# Mutations at an antibody interface with YknX

The site on the putative efflux system component YknX from Clostridium magnum posed a mixed chemical problem: a binder had to accommodate lysines, aspartates, amides and exposed backbone, with only a few valines offering nonpolar surface.

Target sequence: MLSMKIKKAITLPLKAIGGSEGNYYVFKNNNGVAKKQTITTGEISGDIVEIKSGVKDGESVITTNVGNLQDGDGVKVVTE

Starting antibody Fv: VH: EVQLVQSGPELKKPGASVKVSCKASGYDFTEYLLNWVRQAPGQGLEWMGWILTWTGTPTYADDFKGRFVFSLDTSVSTAYLQISSLKAEDTAVYYCERLARYRNWGQGTLVTVSS VL: DIQVTQSPSSLSASVGDRVTITCITSTDADTSVNWYQQKPGKVPKLLISGASTLQPGVPSRFSGSGSGTDFTLTISSLQPEDVATYYCLQFDFSAWTFGQGTKVEIK

The predicted pose of the binder on its target:
Amino acid sequence: MLSMKIKKAITLPLKAIGGSEGNYYVFKNNNGVAKKQTITTGEISGDIVEIKSGVKDGESVITTNVGNLQDGDGVKVVTE
Amino acid sequence: EVQLVQSGPELKKPGASVKVSCKASGYDFTEYLLNWVRQAPGQGLEWMGWILTWTGTPTYADDFKGRFVFSLDTSVSTAYLQISSLKAEDTAVYYCERLARYRNWGQGTLVTVSS
Amino acid sequence: DIQVTQSPSSLSASVGDRVTITCITSTDADTSVNWYQQKPGKVPKLLISGASTLQPGVPSRFSGSGSGTDFTLTISSLQPEDVATYYCLQFDFSAWTFGQGTKVEIK
Repeated sequence: MLSMKIKKAITLPLKAIGGSEGNYYVFKNNNGVAKKQTITTGEISGDIVEIKSGVKDGESVITTNVGNLQDGDGVKVVTE
Repeated sequence: EVQLVQSGPELKKPGASVKVSCKASGYDFTEYLLNWVRQAPGQGLEWMGWILTWTGTPTYADDFKGRFVFSLDTSVSTAYLQISSLKAEDTAVYYCERLARYRNWGQGTLVTVSS
Repeated sequence: DIQVTQSPSSLSASVGDRVTITCITSTDADTSVNWYQQKPGKVPKLLISGASTLQPGVPSRFSGSGSGTDFTLTISSLQPEDVATYYCLQFDFSAWTFGQGTKVEIK
């Protein structure tokens, strides 16, 4: 699993986002523990999505293999 | 097929030590953390902590800081739980669990502590 | 100090009954509550993750709901093979906290 730290608390790659309209989420990461977090989104520009709520600056978000995660999974994560 | 096979039952006296093993197969051992959970007879599940298999770093629940030690031998894909200075209240079934998408549990190890 | 309280502690119901088990967390869990089933003499089995996501192979009569501090596991039509103890679990990045369990029996 790969992850990124939120450098600015406003955008994420589209591949990090799960769910469907009205029910979008991401998986936050802390030392390999994955926790599902409901988000609200804003503008989409290419493959970058604005995040209005749910994620703060400096938090780590899992960006690969998201479809194979369950809430509470413990996985090895490397930060790019 | 993912499997976690634990060591057999143990009968111990108070004050002794025990080491429970949990041997993993069917996956890359260092890609998923291992959880330890116990269940005293007739009681509920109790989280003991986990160990990051890629660093060997343990995290213990507050009630398990002290006499309980998690360790690994990655060369044989095995996790260990060592309990020192055994007390009667340590009598329980001890489970290891892989925290992956489909959660895999060991079969449990009964540790009985009686005089 | 996180507390997770299930209710009821035990229940007895007839085959076909709707069964509801509740789980109250002392802190806001968002949706970070999982449900486990443990049949007598067996290892625990994950039924529902993230409050509402049904695990593969789990019968559709099981469902979960809730967010924040109030969570519910529902069995829409109780079957004989559902005799078990059910646990909710609140988790975060550093710890798991199990509820005390709900024992479900057939009348």

All structures and binding effects described here were computed, and however reasonable they appear, none was measured. Numbering is sequential along each chain. Antibody residues are marked heavy or light, and unmarked residues belong to the target. Each variant was made from and compared with the current lead, initially the starting Fv.

## Heavy L33->R + light F91->L

Heavy L33 packed against G74 and shared a backbone hydrogen bond with it, while light F91 covered D71 and G72. Predicted binding was reduced, and no reliable pose emerged. Arginine may have been too long and polar beside G74, although the two mutations were not separated.

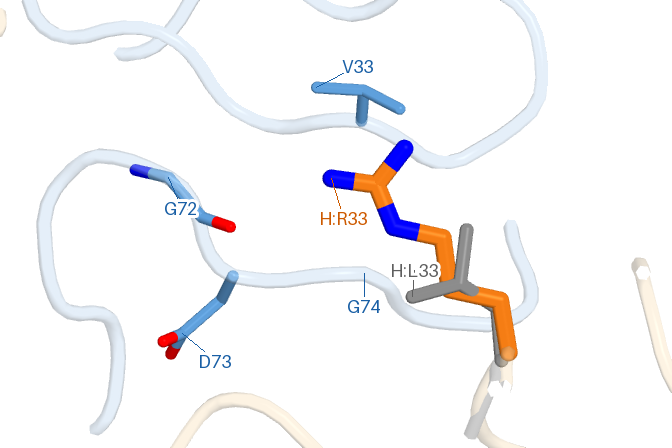
Heavy L33->R overlaid on the earlier pose, with the old side chain gray, the new one orange, and target V33, G72, D73 and G74 blue. These views use one predicted model apiece and draw its polar contacts as dashes; the text follows the consensus of the predictions, so the two can differ.

## Heavy W54->R

Heavy W54, in CDR-H2, lay against G32, V75 and K76. Arginine reduced predicted binding and left the complex uncertain. It probably sacrificed a broad packing surface while bringing positive charge near K76.

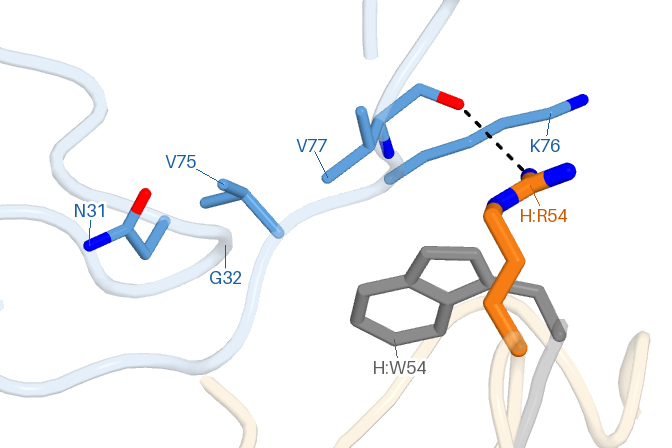
Heavy W54->R beside target G32, V75 and K76.

## Light D30->E + light S32->G

In CDR-L1, light D30 hydrogen-bonded to Q37 and light S32 contacted K35. The pair reduced predicted binding. No dependable structure resulted, but a longer acid could have misaligned the hydrogen bond, and glycine could have loosened the loop.

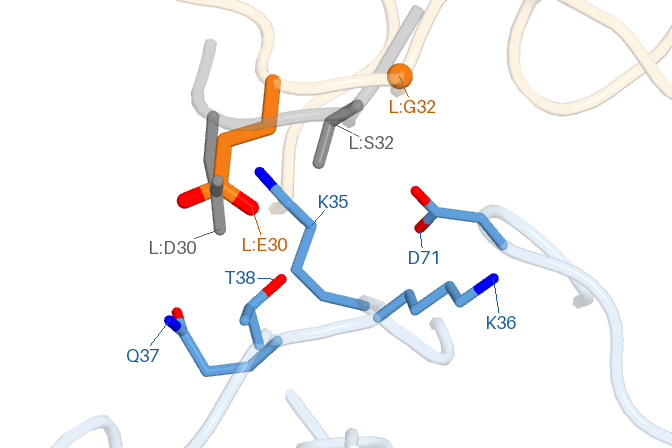
Light D30->E + light S32->G near target K35, Q37 and T38.

## Heavy L52->N + heavy L99->P

Heavy L52 grazed N31, and heavy L99 in CDR-H3 paired its backbone with that of G74. Predicted binding was reduced, with no trustworthy placement. Proline lacks an amide hydrogen and restricts the backbone, so it plausibly disrupted that pairing.

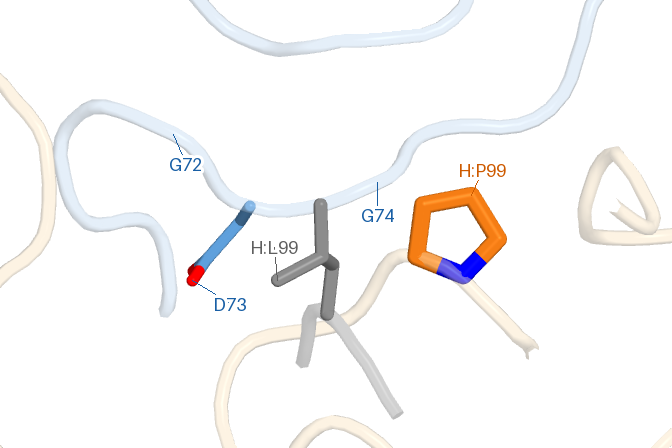
Heavy L99->P beside target G72, D73 and G74.

## Light T31->K + light D92->G

Light T31 lay marginally against K36 and D71, as did light D92 against V33 and K35. This variant showed reduced predicted binding and an unresolved pose. Adding a base and removing an acid may have been unfavorable beside the target lysines.

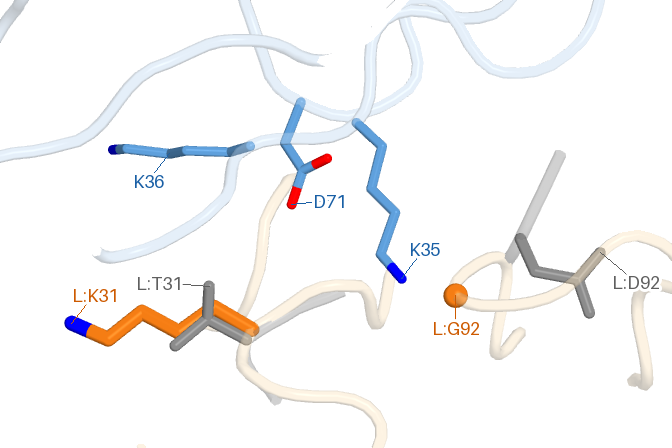
Light T31->K + light D92->G near target K35, K36 and D71.

## Light D30->R + light F91->L

Light D30 bonded to Q37, and light F91 in CDR-L3 rested on D71 and G72. Together the mutations reduced predicted binding, and the antibody could not be placed reliably. Charge reversal near a lysine-bearing strand was one possible cause.

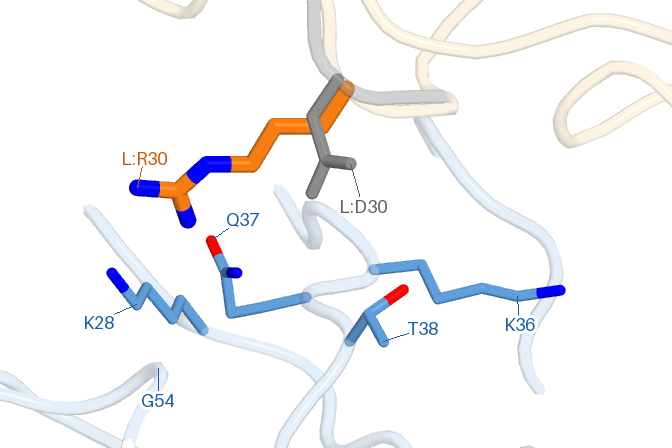
Light D30->R overlaid on the earlier pose, near target K36, Q37 and T38.

## Heavy R101->K + light G50->Y

Heavy R101 contacted N68 and Q70 and bonded through its backbone to D73; light G50 skirted D71. Predicted binding was reduced, and the new contacts were uncertain. Lysine kept the charge but may have missed arginine's flat guanidinium group, while tyrosine may have crowded D71.

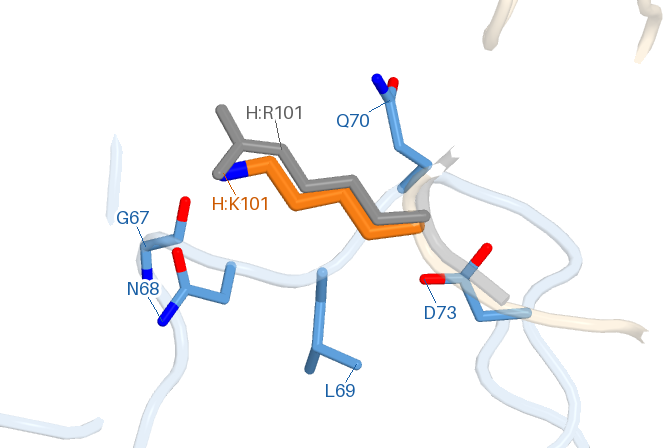
Heavy R101->K overlaid on the earlier pose, near target N68, Q70 and D73.

## Light D30->K + light F93->A

Light D30 engaged Q37, while light F93 spread across K28, N29, N30, V33 and K35. Replacing both reduced predicted binding and gave no credible pose. Either the lost aromatic surface or the reversed charge could have been responsible.

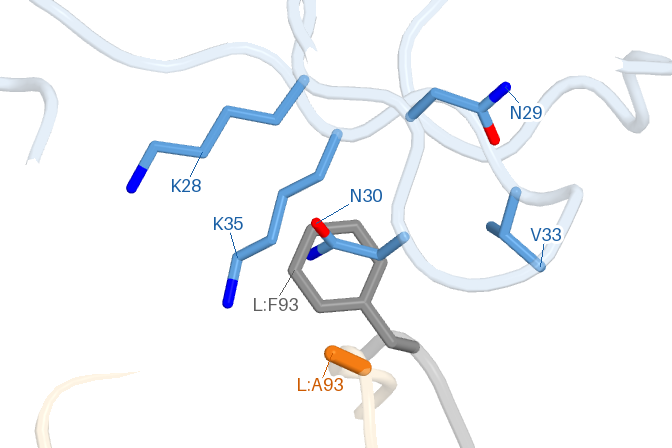
Light F93->A beside target K28, N29, N30, V33 and K35.

## Heavy L33->A

Heavy L33, in CDR-H1, met G74 through packing and a backbone hydrogen bond. Alanine improved predicted binding, and this variant became the current lead. Both interactions persisted, heavy W54 traded G32 for G74, heavy L52 reached G32, and the heavy R101 backbone bonded to Q70. A shorter side chain apparently let neighboring loops settle against the target.

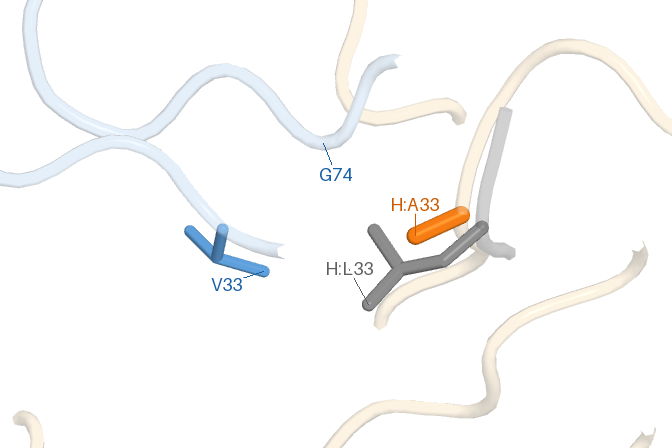
Heavy L33->A beside target V33 and G74.

## Heavy R103->T + light D92->N

Heavy R103 formed a salt bridge with D73 and hydrogen bonds to the D71 and G72 backbone. The light D92 backbone now bonded to N30. Predicted binding was sharply reduced, without a reliable pose. Threonine's lack of reach and charge was the likelier explanation, though neither mutation was tested alone.

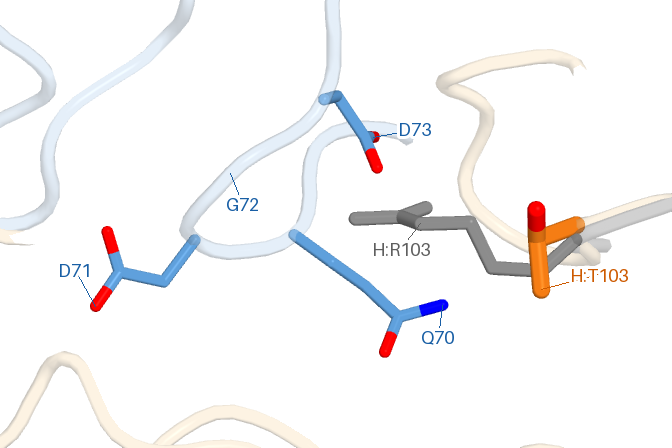
Heavy R103->T beside target D71, G72 and D73.

## Light A29->M + light F91->L

Light A29 brushed K35, and light F91 packed against K35, D71 and G72. Predicted binding improved, so both mutations were carried forward. The new side chains touched those same residues only lightly. Heavy L99 gained packing with D73 and light F93 with N29, and light N34 bonded to the D71 backbone, while light S32 lost K35. Removing the ring may have eased the surrounding fit, but methionine's contribution was not isolated.

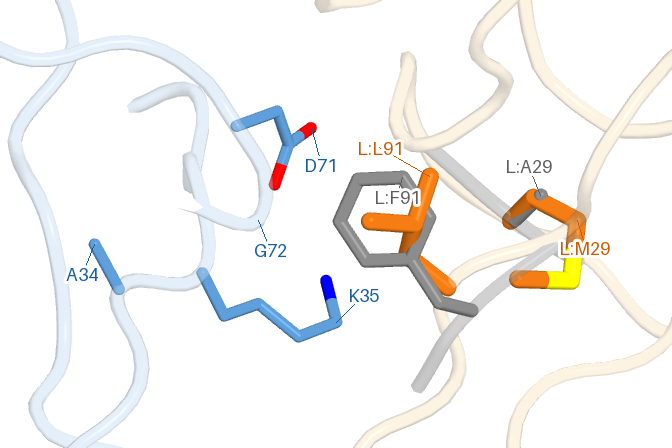
Light A29->M + light F91->L near target K35, D71 and G72.

## Heavy E31->N

Heavy E31 shared a backbone hydrogen bond with K76. Predicted binding was essentially unchanged, and the mutation was not retained. Asparagine kept the bond, suggesting that the main chain mattered more here than the charge.

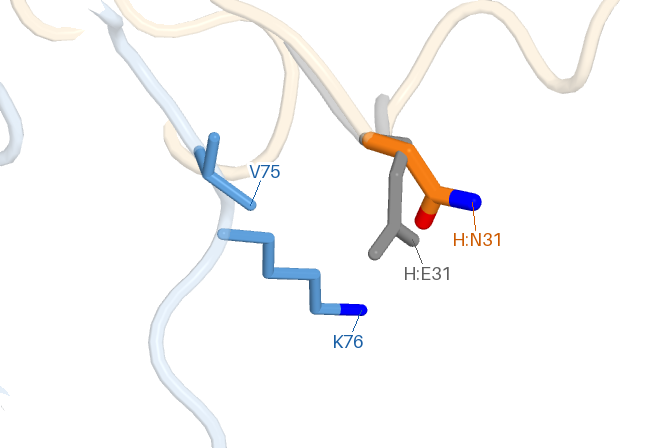
Heavy E31->N beside target V75 and K76.

## Heavy Y32->R + light G50->A

Heavy Y32 rested on V75, and light G50 scarcely reached K36 and D71. The combination reduced predicted binding. Both replacements kept those contacts and light L91 gained packing with D71, but the bonds from heavy E31 to K76 and light N34 to D71 disappeared. Small displacements may have spoiled their geometry.

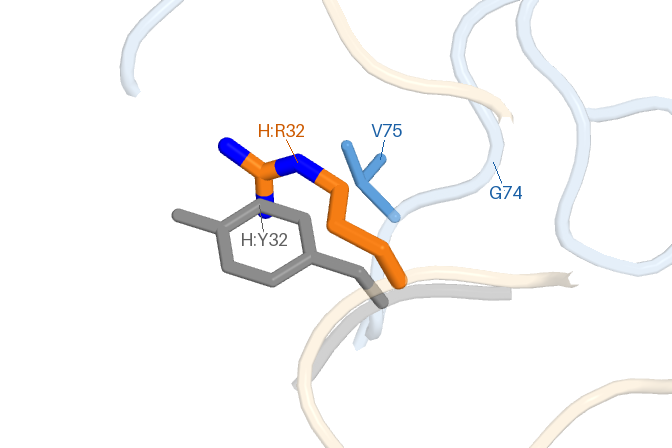
Heavy Y32->R beside target G74 and V75.

## Heavy L99->I + light D92->L

Heavy L99 packed against D73 and paired with the G74 backbone; light D92 grazed N30 and K35. A large reduction in predicted binding followed, with no dependable structure. Isoleucine's branching near the backbone may have disturbed the pairing, or the new leucine may have suited its polar surroundings poorly.

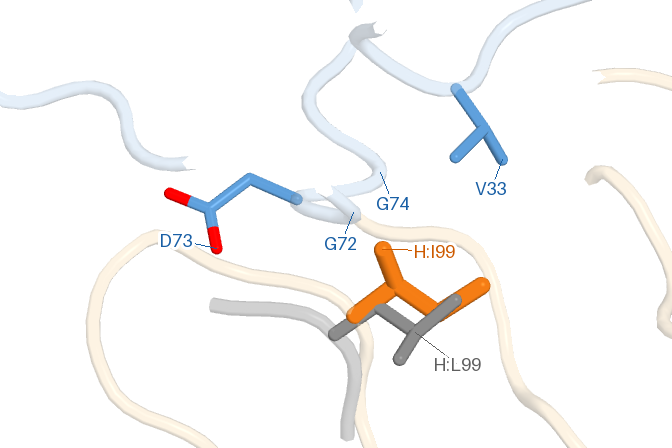
Heavy L99->I overlaid on the earlier pose, near target D73 and G74.

## Light D30->G + light L91->F

Light D30 now packed against T38 and hydrogen-bonded to its side chain and backbone, while light L91 brushed K35, D71 and G72. Predicted binding was greatly reduced. Glycine made no stable contact, and although the restored ring covered D71 and G72, heavy L52, heavy W54 and heavy L99 lost packing with G32, G74 and D73, respectively. Lost hydrogen bonds and renewed crowding may both have contributed.

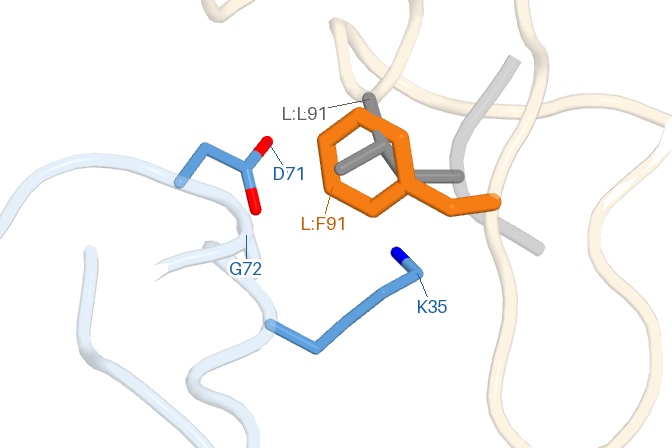
Light L91->F beside target K35, D71 and G72.

## Light W96->K

Light W96, in CDR-L3, lay over V33 and G72. With lysine, predicted binding was reduced. The new side chain only grazed N30, although light L91 gained packing with D71. A flexible cation was probably a poor substitute for indole against valine and glycine.

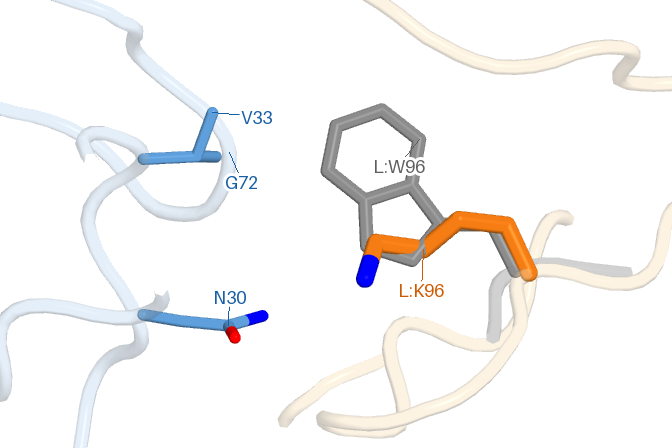
Light W96->K near target N30, V33 and G72.

## Heavy A33->V + light M29->A

Heavy A33 packed against G74 and paired with its backbone, while light M29 hardly touched K35. The pair improved predicted binding and became the current lead. Valine kept both G74 interactions and added target V33, whereas the restored alanine remained peripheral. Light L91 gained packing with D71, but heavy L52 lost G32 and heavy W54 lost G74. Valine plausibly filled space without leucine's length, although the reversion may also have helped.

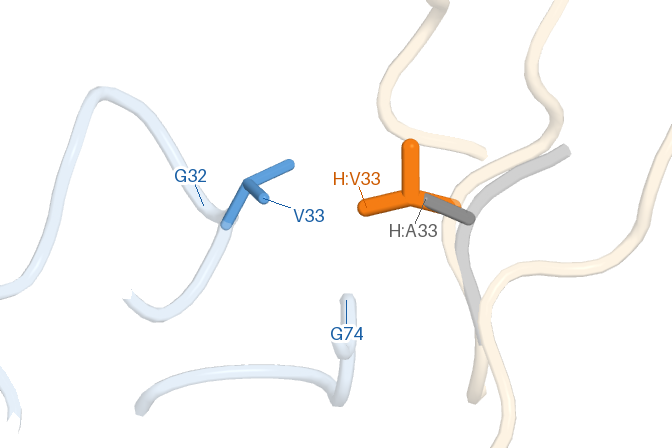
Heavy A33->V beside target G32, V33 and G74.

## Heavy R101->A + light D30->Y

Heavy R101 packed against and hydrogen-bonded to N68, with its backbone bonded to Q70; light D30 held T38. Predicted binding was strongly reduced, and the pose became uncertain. Alanine presumably gave up the N68 interactions, while tyrosine may have been too bulky beside T38.

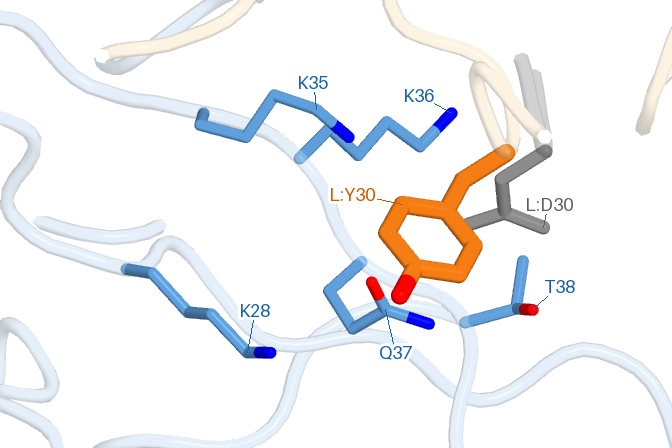
Light D30->Y overlaid on the earlier pose, near target K36, Q37 and T38.

## Heavy L33->V + light F91->L relative to the start

The best design overall was: VH: EVQLVQSGPELKKPGASVKVSCKASGYDFTEYVLNWVRQAPGQGLEWMGWILTWTGTPTYADDFKGRFVFSLDTSVSTAYLQISSLKAEDTAVYYCERLARYRNWGQGTLVTVSS VL: DIQVTQSPSSLSASVGDRVTITCITSTDADTSVNWYQQKPGKVPKLLISGASTLQPGVPSRFSGSGSGTDFTLTISSLQPEDVATYYCLQLDFSAWTFGQGTKVEIK

Its predicted binding was greatly improved over the starting Fv, and its interface was modelled with confidence.

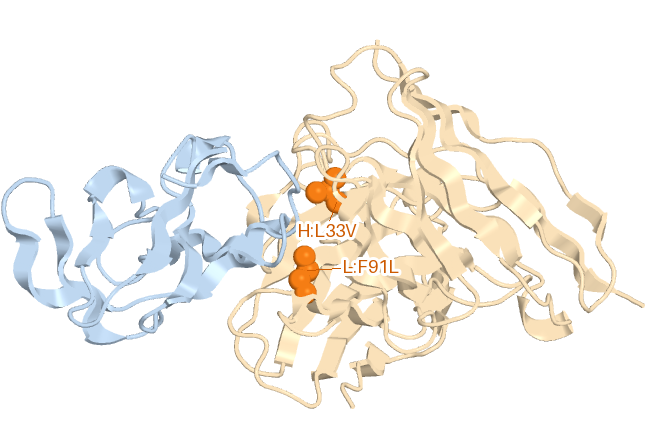
The final complex, with the target pale blue, the antibody pale orange, and the heavy V33 and light L91 side chains as orange spheres.

The predictions favored a binder that satisfied the target loop from Q70 to K76. Heavy V33 and heavy L99 paired with the G74 backbone, and heavy E31, where asparagine also served, with that of K76. Heavy R103 supplied a long cation for D73, while the polar light N34, light S49 and light Q55 bonded to D71 or Q70. On the flanks, heavy R101 suited N68 and the short acid light D30 suited T38.

Packing favored aromatics at heavy Y32, heavy W54, light F93 and light W96, but a small nonpolar residue at heavy position 33 and, in the best combinations, leucine at light position 91. The predictions argued against replacing those tryptophans with cations, adding positive charge near the target lysines, shortening the CDR-H3 arginines, or placing proline or isoleucine at heavy position 99. Only the tryptophan warning rested on single mutations; the others were inferred from pairs.